# Designing an antibody Fv against H-NS

The target is the DNA-binding protein H-NS from Alphaproteobacteria: MNLDKMNKAELLELQKKVGAAVKNYDDRIRAEAQNKLEAMAKEMGFSLADFTGGKKGKATSAAPKYVHPENPGKTWSGRGRQPQWFKDAIDSGKKPEDLAI

The starting Fv, numbered sequentially along each chain: VH: QVQLQESGPGLVKPSETLSLTCTVSGGSVSTYYLSWIRQPPGKGLEWIGYIYNKRRRNYNPSLKSRVTISVDTAKNQFSLNLNSVTAADTAVYYCARNAYIRNLLGVWSLVLDVWGQGTPVTVSS VL: DIVMTQSPLSLPVTPGEPASMSCRSSQSLEDDDGNDKLDWYLQKPGQSPQLLIYLASSRFSGVSDRFSGSGSGTNFTLKISRVEAEDVGVYYCMQMDEFPGTFGPGTKVDIK

Computed backbone of the complex, before any changes:
């Protein structure tokens, strides 16, 4: 691949594609590690849930984006269903940027 | 690495104000959630309150009427003021950092990941 | 406030033996996504507390695999597979699922 022959628009598109590929690589490696851990647990007579307290988190969890105004332990990624505390804060006149981490 | 160190007087008279400072090194005080926790002699831990970015703060309701937590970005410090102390406020006082960390399943949680050494404070006449 | 209780309050052990201790909360620590927001801290003699376990069962970076956490809802357990002399101290469970964050009274682990 000869980067010196590409124009700026082509370089920016390539940068975007490389970023997506890196993200996909990380997700794949994490899934492989999880599968290996589950297999090892099964060989020893356990399930992975036995080590995580019997509950699984979401299959993927995006980083916290918003935080409860009074409790930093409660956050929301901005994806999926809005928490009631987020709705209540907006209804009270706060803006999303006031709740951003 | 981020380090925290408490400082302040070890002896405070009843009814006066306890003032403590935590100095942050290896990072910026304005970028972290920062907490104060105390431990009375021979007893467990009590969370006092936190501050984030000068504007977000909250305090344990049991202490809220007497406590103020503030930040000094120029000195890279945050502070605890506890008014009208009694013997019940005798404790080791810790500052600590709250951080959001992620486990292997991708779940995020808020934890106290860095602690200061603690500073003993006695309230006595 | 969520009240945290721990049992036993004192746990004498012999090096090389396992140890187990319990934490109970006055209400469920399970969040809306099904995750149990329970942490374990160790305070060694003369030291400040250090994080061991978070999210009930996740080991913090650098923590020995001799430590394991389990449980859900209101009942949680911390186990040490083989106690070493460096494990002496007070073990606290802690929650920040509801404000204010609260600690248990601690389980003091001592060598016999």
């Amino acid at each position: 691949m000869n980067l010196d022959k590409m124009n700026k628009a082509e370089l920016l598109e390539l940068q975007k594609k490389v970023g997506a590929a890196v993200k996909n690589y990380d997700d794949r490696i994490r899934a492989e590690a999880q599968n290996k851990l589950e297999a090892m647990a099964k060989e020893m007579g356990f399930s992975l849930a036995d080590f995580t307290g019997g509950k699984k988190g979401k299959a993927t969890s995006a980083a916290p984006k918003y935080v409860h105004p009074e409790n930093p332990g409660k956050t929301w990624s901005g994806r999926g269903r809005q928490p009631q505390w987020f709705k209540d804060a907006i209804d009270s006149g706060k803006k999303p940027e006031d709740l951003a981490i | 690495q981020v380090q925290l160190q408490e400082s302040g007087p070890g002896l405070v008279k009843p009814s006066e104000t306890l003032s403590l400072t935590c100095t942050v090194s290896g990072g910026s005080v304005s970028t972290y959630y920062l907490s104060w926790i105390r431990q009375p002699p021979g007893k467990g831990l009590e969370w006092i309150g936190y501050i984030y970015n000068k504007r977000r703060r909250n305090y344990n309701p049991s202490l809220k009427s007497r406590v103020t937590i503030s930040v000094d970005t120029a000195k890279n410090q945050f502070s605890l003021n506890l008014n009208s102390v009694t013997a019940a406020d005798t404790a080791v006082y810790y500052c600590a950092r709250n951080a959001y960390i992620r486990n292997l399943l991708g779940v995020w949680s808020l934890v106290l990941d860095v602690w200061g050494q603690g500073t003993p404070v006695t309230v006595s006449s | 406030d969520i009240v945290m209780t721990q049992s036993p309050l004192s746990l004498p052990v012999t090096p090389g033996e396992p140890a187990s201790m319990s934490c109970r909360s006055s209400q469920s620590l399970e969040d809306d996504d099904g995750n149990d927001k329970l942490d374990w801290y160790l305070q060694k003699p003369g030291q400040s507390p250090q994080l061991l376990i978070y999210l009930a069962s996740s080991r913090f970076s650098g923590v020995s695999d001799r430590f394991s956490g389990s449980g859900s809802g209101t009942n949680f357990t911390l186990k040490i597979s083989r106690v070493e002399a460096e494990d002496v101290g007070v073990y606290y469970c802690m929650q920040m699922d509801e404000f204010p964050g609260t600690f248990g009274p601690g389980t003091k682990v001592d060598i016999k």

All structures here are modeled, so every effect on binding is a prediction rather than a measurement.

## Target Pro72 and the surrounding rim

Can I order VH Tyr33→Met + VL Asn35→Asp without worrying about losing binding? Tyr33 rests on target Pro72, and Asn35 grazes target Gly57.

Result: Yes, predicted binding holds steady. The pose shifts, but Met33 still covers Pro72, suggesting that a flexible nonpolar chain can serve there. Asp35 only brushes target Lys55. The parent sequence, meaning the best design so far, stays unchanged.

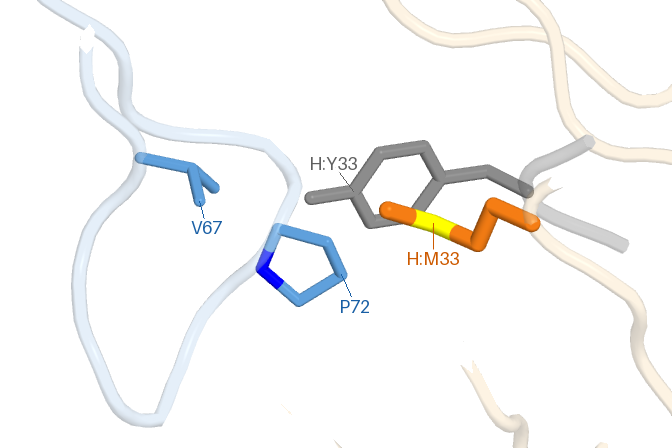
VH Tyr33→Met beside target Val67 and Pro72, with old side chains gray, new ones orange and target residues blue. Here and below, any dashes link polar atoms that lie close in one sampled model; the text goes by what most predictions agree on, which may be fewer bonds.

Would VH Asn58→Arg + VL Asp33→Trp + VL Asn35→Tyr be a step backward? Asn58 hydrogen-bonds to the backbone of target Glu70, Asp33 pairs with target Lys58, and Asn35 grazes target Gly57.

Result: No, in the model it is more like standing still. In a shifted pose, Arg58 adds a salt bridge to Glu70, Trp33 trades its own for packing on target Pro83, and Tyr35 skims target Ala59. Gains and losses may cancel.

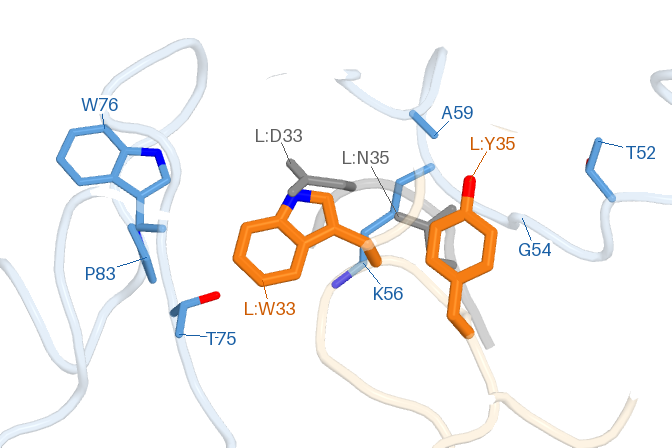
VL Asp33→Trp + VL Asn35→Tyr near target Ala59, Trp76 and Pro83.

Does VH Asn103→Asp + VL Asp97→Ser weaken or strengthen the association? Asn103 has no steady contact, while the backbone of Asp97 hydrogen-bonds to target Asn71.

Result: Neither, by prediction. Asp103 stays unengaged, and Ser97 keeps the bond, which needs no particular side chain. VL Lys37 loses its bond to target Gly73.

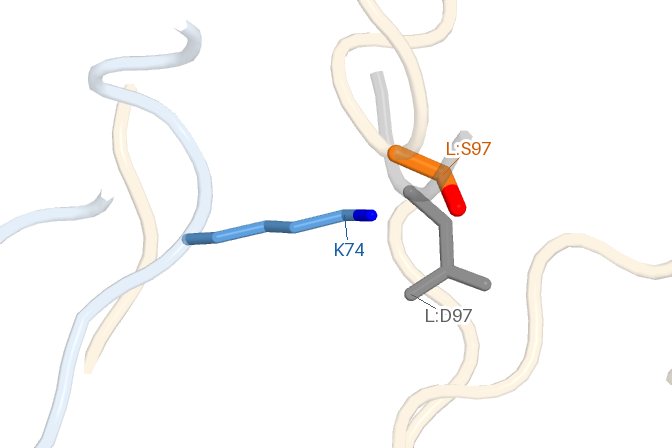
VL Asp97→Ser near target Lys74.

Can I order VH Tyr33→His + VH Arg102→Lys without risking binding? Tyr33 covers target Pro72, and Arg102 lies near the like-charged target Arg30.

Result: Yes, binding is expected to hold. His33 only grazes Pro72, and Lys102 has no steady contact. Reduced repulsion may offset reduced packing.

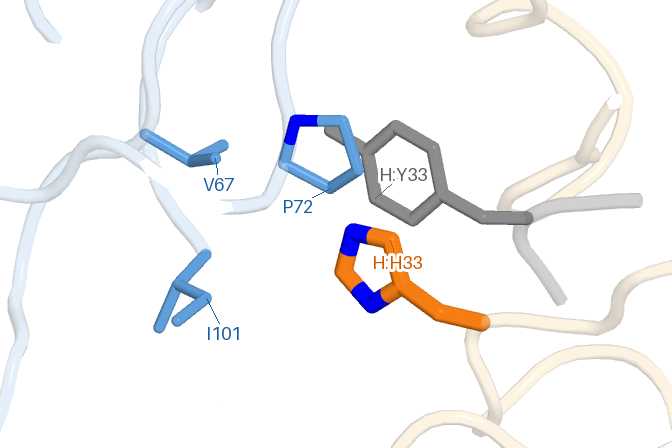
VH Tyr33→His beside target Val67, Pro72 and Ile101.

## CDR-H3 and its neighbors

Would VH Tyr100→Gly + VL Ser57→Phe + VL Met96→Phe be a step backward? Tyr100 packs against target Pro64, Thr75 and Ile101 and hydrogen-bonds to the Pro72 backbone. Ser57 has no steady contact, and Met96 brushes target Asn71 and Gly73.

Result: Yes, predicted binding worsens, and no reliable pose emerges. Glycine probably leaves the ring's space empty, though either phenylalanine could also contribute.

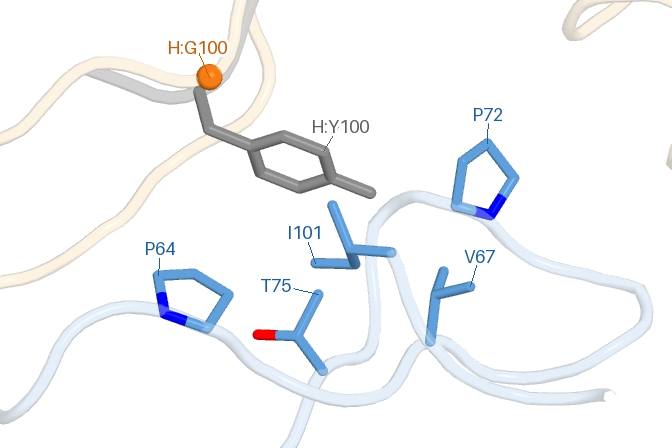
VH Tyr100→Gly laid onto the parent's pose, among target Pro64, Pro72, Thr75 and Ile101.

Does VH Leu105→Phe + VH Trp108→Tyr weaken or strengthen the association? Leu105 lies against target Thr52, and Trp108 against target Ala63 and Pro64.

Result: It is predicted to do neither. Both substitutions keep bulky side chains, but the pose is too uncertain to show whether the packing survives.

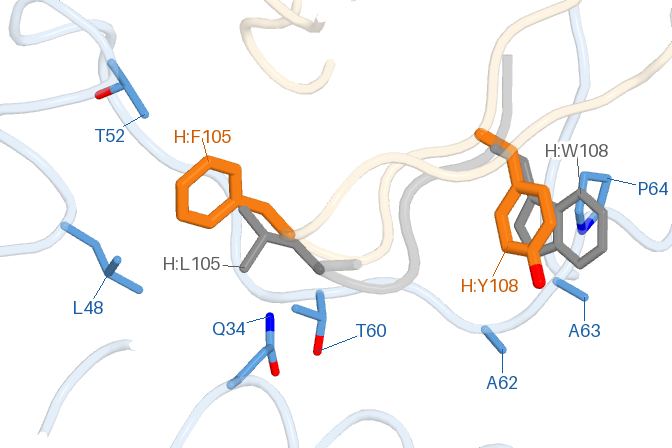
VH Leu105→Phe + VH Trp108→Tyr near target Thr52, Ala63 and Pro64.

Can I order VH Tyr33→Phe + VH Tyr100→Lys without losing binding? Both tyrosines touch target Pro72, and Tyr100 also meets target Pro64, Thr75 and Ile101.

Result: No, predicted binding drops, leaving no dependable pose. Phe33 loses only a hydroxyl, so the likelier cause is Lys100, which brings a charge to a largely nonpolar patch.

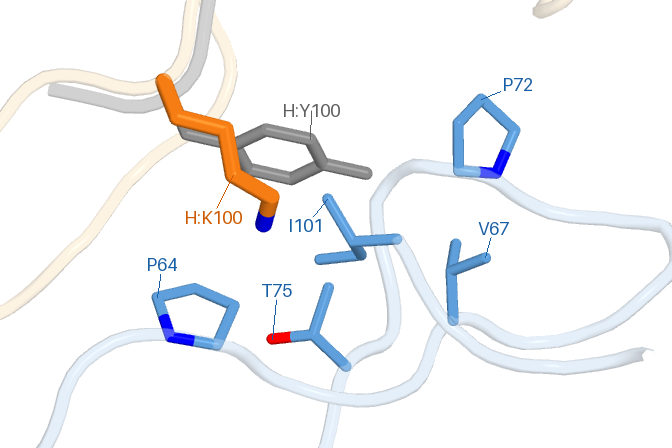
VH Tyr100→Lys laid onto the parent's pose, among target Pro64, Pro72, Thr75 and Ile101.

Would VH Tyr100→Gln + VH Leu110→Pro set the binder back? Tyr100 sits between target Pro64 and Pro72, and Leu110 covers target Pro72 and Gly73.

Result: Yes, modeled binding worsens and the pose is unresolved. Glutamine lacks a broad packing face, and proline may distort the loop.

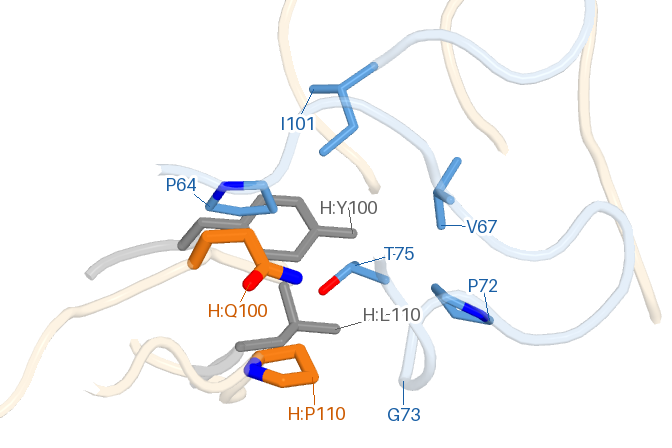
VH Tyr100→Gln + VH Leu110→Pro near target Pro64, Pro72 and Gly73.

Does VH Arg102→Glu + VH Leu105→Phe + VL Phe60→Tyr weaken or strengthen the association? Arg102 is near target Arg30, Leu105 touches target Thr52, and Phe60 has no steady partner.

Result: Neither, in the model. Glu102 and Tyr60 make no lasting contact, so reversing the charge yields no salt bridge. Phe105 packs on target Leu48 instead, apparently an even trade.

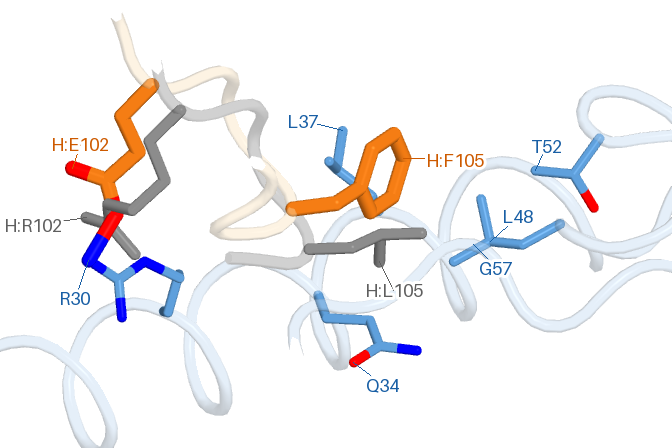
VH Arg102→Glu + VH Leu105→Phe near target Arg30, Leu48 and Thr52.

Can I order VH Tyr100→Lys + VL Met96→Thr without worrying about binding? Tyr100 packs on target Pro64, Thr75 and Ile101, while Met96 grazes target Asn71 and Gly73.

Result: No, binding is expected to drop, with no trustworthy pose. Lys100 has now fared poorly with different partners, which points toward the missing tyrosine.

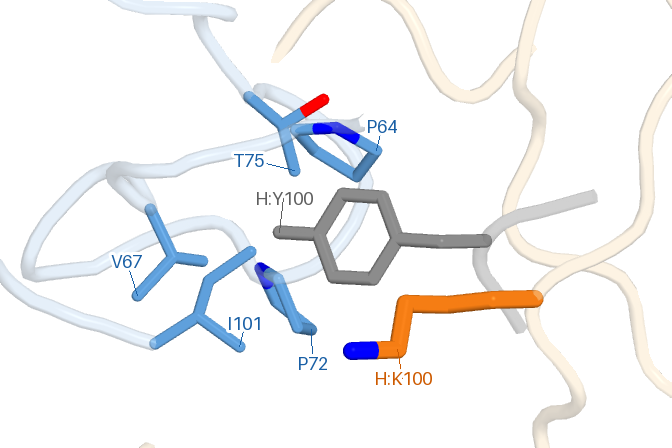
VH Tyr100→Lys among target Pro64, Pro72, Thr75 and Ile101.

## CDR-H2 and the target's C-terminal end

Would VH Tyr52→Phe + VH Arg56→Val + VH Trp108→Ile be a step backward? Tyr52 brushes target Ile101. Arg56 lies on target Val67 and hydrogen-bonds to the backbone of target Asp98 and Ala100. Trp108 covers target Ala63 and Pro64.

Result: No, predicted binding stands still. Phe52 still brushes Ile101, Val56 loses contact, and Ile108 packs on target Ala62 and Pro64. The pose shifts, bringing VL Asp32 and Asp33 against target Trp76, Pro83 and Trp85, which may compensate.

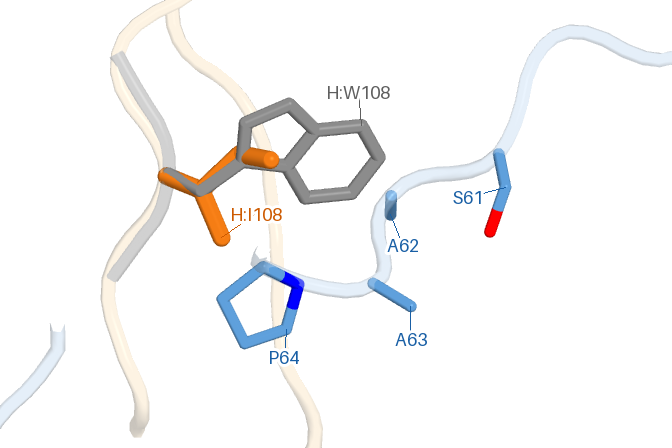
VH Trp108→Ile beside target Ala62, Ala63 and Pro64, with the old binder laid onto the new pose.

Does VH Tyr32→His + VH Arg55→Lys + VH Arg56→Phe weaken or strengthen the association? Tyr32 has no steady contact, Arg55 grazes target Glu97, and Arg56 touches target Val67 and bonds to the Asp98 and Ala100 backbone.

Result: It is predicted to strengthen it, and this becomes the parent sequence. Lys55 hydrogen-bonds to the backbone of target Glu97 and Ala100, while Phe56 packs on target Val67, Pro69 and Leu99. His32 stays unengaged. The gain plausibly comes from dividing the work, with lysine serving the backbone and a ring covering nonpolar surface.

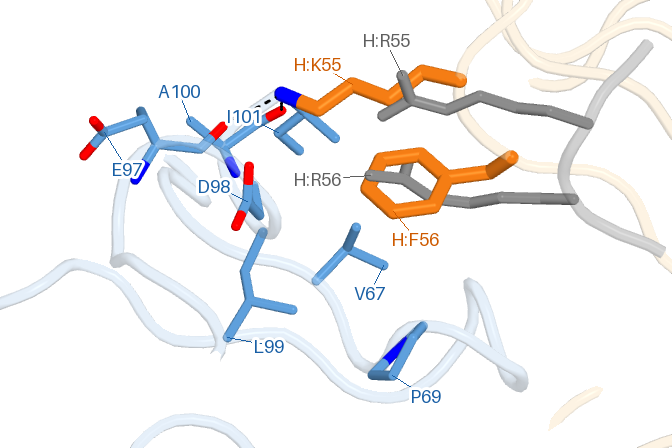
VH Arg55→Lys + VH Arg56→Phe near target Val67, Pro69, Glu97, Leu99 and Ala100.

## Where CDR-H1, CDR-H3 and CDR-L3 meet

Can I order VH Tyr33→Arg + VH Tyr100→Met without losing binding? Tyr33 packs on target Pro72, and Tyr100 bonds to that residue's backbone while covering target Pro64, Thr75 and Ile101.

Result: No, predicted binding falls sharply, and no reliable pose remains. Removing both rings and placing a charge beside Pro72 probably disrupts the center of the interface.

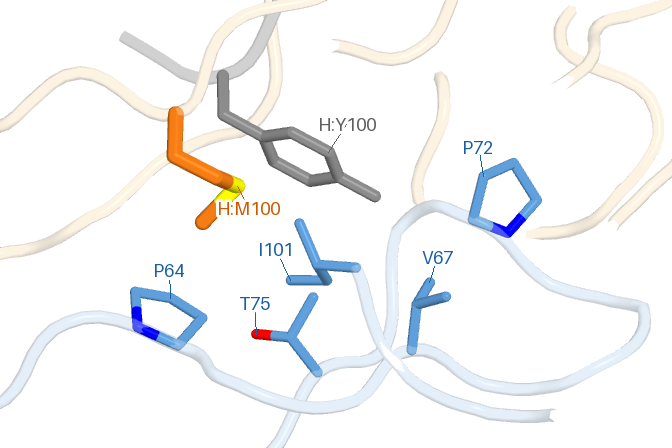
VH Tyr100→Met among target Pro64, Pro72, Thr75 and Ile101.

Would VH Tyr33→Phe + VL Gly101→Trp be a step backward? Tyr33 rests on target Pro72, and Gly101 has no steady contact.

Result: No, it is a large predicted step forward and becomes the parent sequence. Phe33 packs on target Val67, Pro72 and Ile101. Trp101 hydrogen-bonds to target Asn71 and also covers Pro72, and the VL Met96 backbone gains a bond to Asn71. Enclosing the proline with rings likely outweighs the packing lost by VH Phe56 on target Pro69 and VL Phe99 on Asn71, though neither substitution is tested alone.

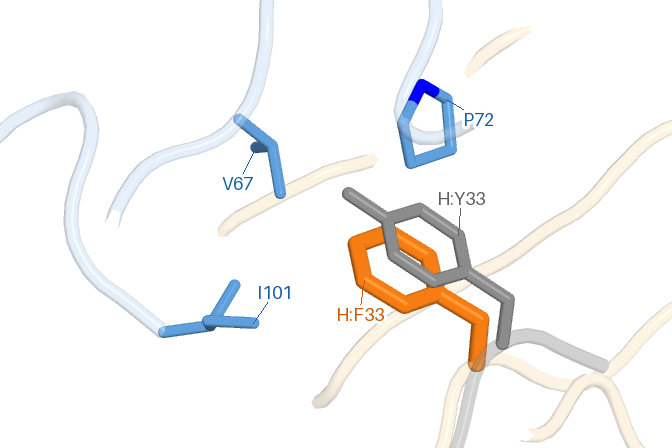
VH Tyr33→Phe beside target Val67, Pro72 and Ile101.

Does VH Leu34→Trp + VL Phe99→Val weaken or strengthen the association? Leu34 has no steady contact, and Phe99 now only skims target Glu70 and Asn71.

Result: It strengthens the modeled association and is carried forward as the parent sequence. Val99 packs on Asn71, perhaps fitting better beside VL Trp101. Trp34 stays off the target and VL Glu98 loses its salt bridge to target Lys74, so contacts explain the gain only partly.

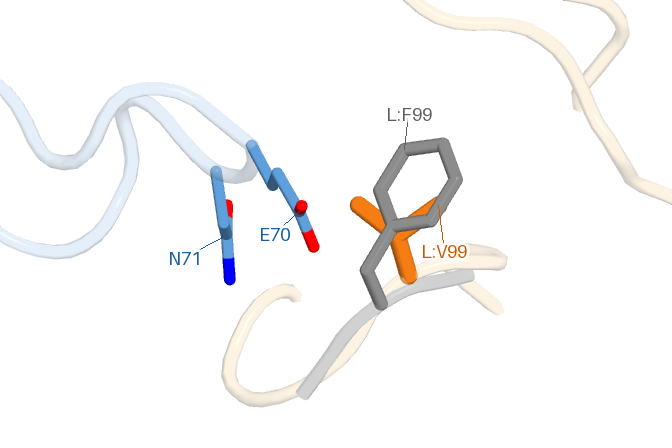
VL Phe99→Val beside target Glu70 and Asn71, with the old binder laid onto the new pose.

Can I order VH Tyr100→His + VH Arg102→Phe + VH Leu110→Ile without risking binding? Tyr100 touches target Pro64, Pro72, Thr75 and Ile101. Arg102 now packs on target Arg30 and Ser61 and pairs with target Asp27. Leu110 covers target Pro72 and Gly73.

Result: No, binding is expected to drop. In a shifted pose, His100 keeps the bond to Pro72 but loses Ile101, Phe102 merely grazes target Leu48 and Ala49, and Ile110 keeps leucine's contacts. The smaller ring and the lost salt bridge are both plausible causes.

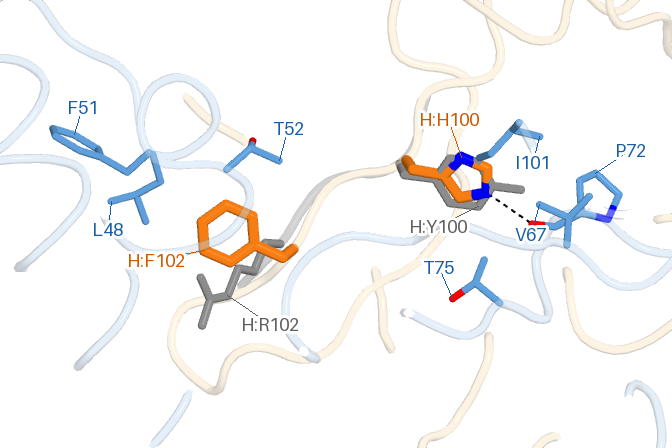
VH Tyr100→His + VH Arg102→Phe near target Leu48, Pro72, Thr75 and Ile101, with the old binder laid onto the new pose.

## What the target wants

The best design carries VH Tyr32→His + Tyr33→Phe + Leu34→Trp + Arg55→Lys + Arg56→Phe and VL Phe99→Val + Gly101→Trp. Its modeled interface is confident, and it is predicted to bind far better than the start.

Its sequence: VH: QVQLQESGPGLVKPSETLSLTCTVSGGSVSTHFWSWIRQPPGKGLEWIGYIYNKKFRNYNPSLKSRVTISVDTAKNQFSLNLNSVTAADTAVYYCARNAYIRNLLGVWSLVLDVWGQGTPVTVSS VL: DIVMTQSPLSLPVTPGEPASMSCRSSQSLEDDDGNDKLDWYLQKPGQSPQLLIYLASSRFSGVSDRFSGSGSGTNFTLKISRVEAEDVGVYYCMQMDEVPWTFGPGTKVDIK

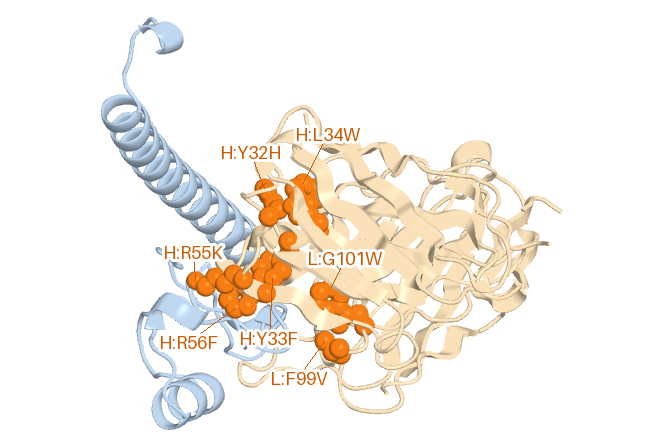
The final complex, with the target pale blue, the binder pale orange and side chains that differ from the start as orange spheres.

The predictions favor surrounding target Pro72 with aromatic and nonpolar side chains: VH Phe33, Tyr50, Tyr100 and Leu110, and VL Trp101. Target Asn71 takes hydrogen bonds from VL Trp101 and the CDR-L3 backbone, with a compact VL Val99 alongside. Near the target's C-terminus, they favor a ring at VH 56 against Val67, Leu99 and Ile101, with lysine at VH 55 bonding to the backbone.

They argue against replacing VH Tyr100, whose ring packs while the residue also supplies a hydrogen bond. Every design lacking it fares worse, although each carries other substitutions too. Charges at VH 33 or 100 and proline at VH 110 also look risky. VH 105, VH 108 and CDR-L1 appear more tolerant, but reshuffling their contacts brings no predicted gain.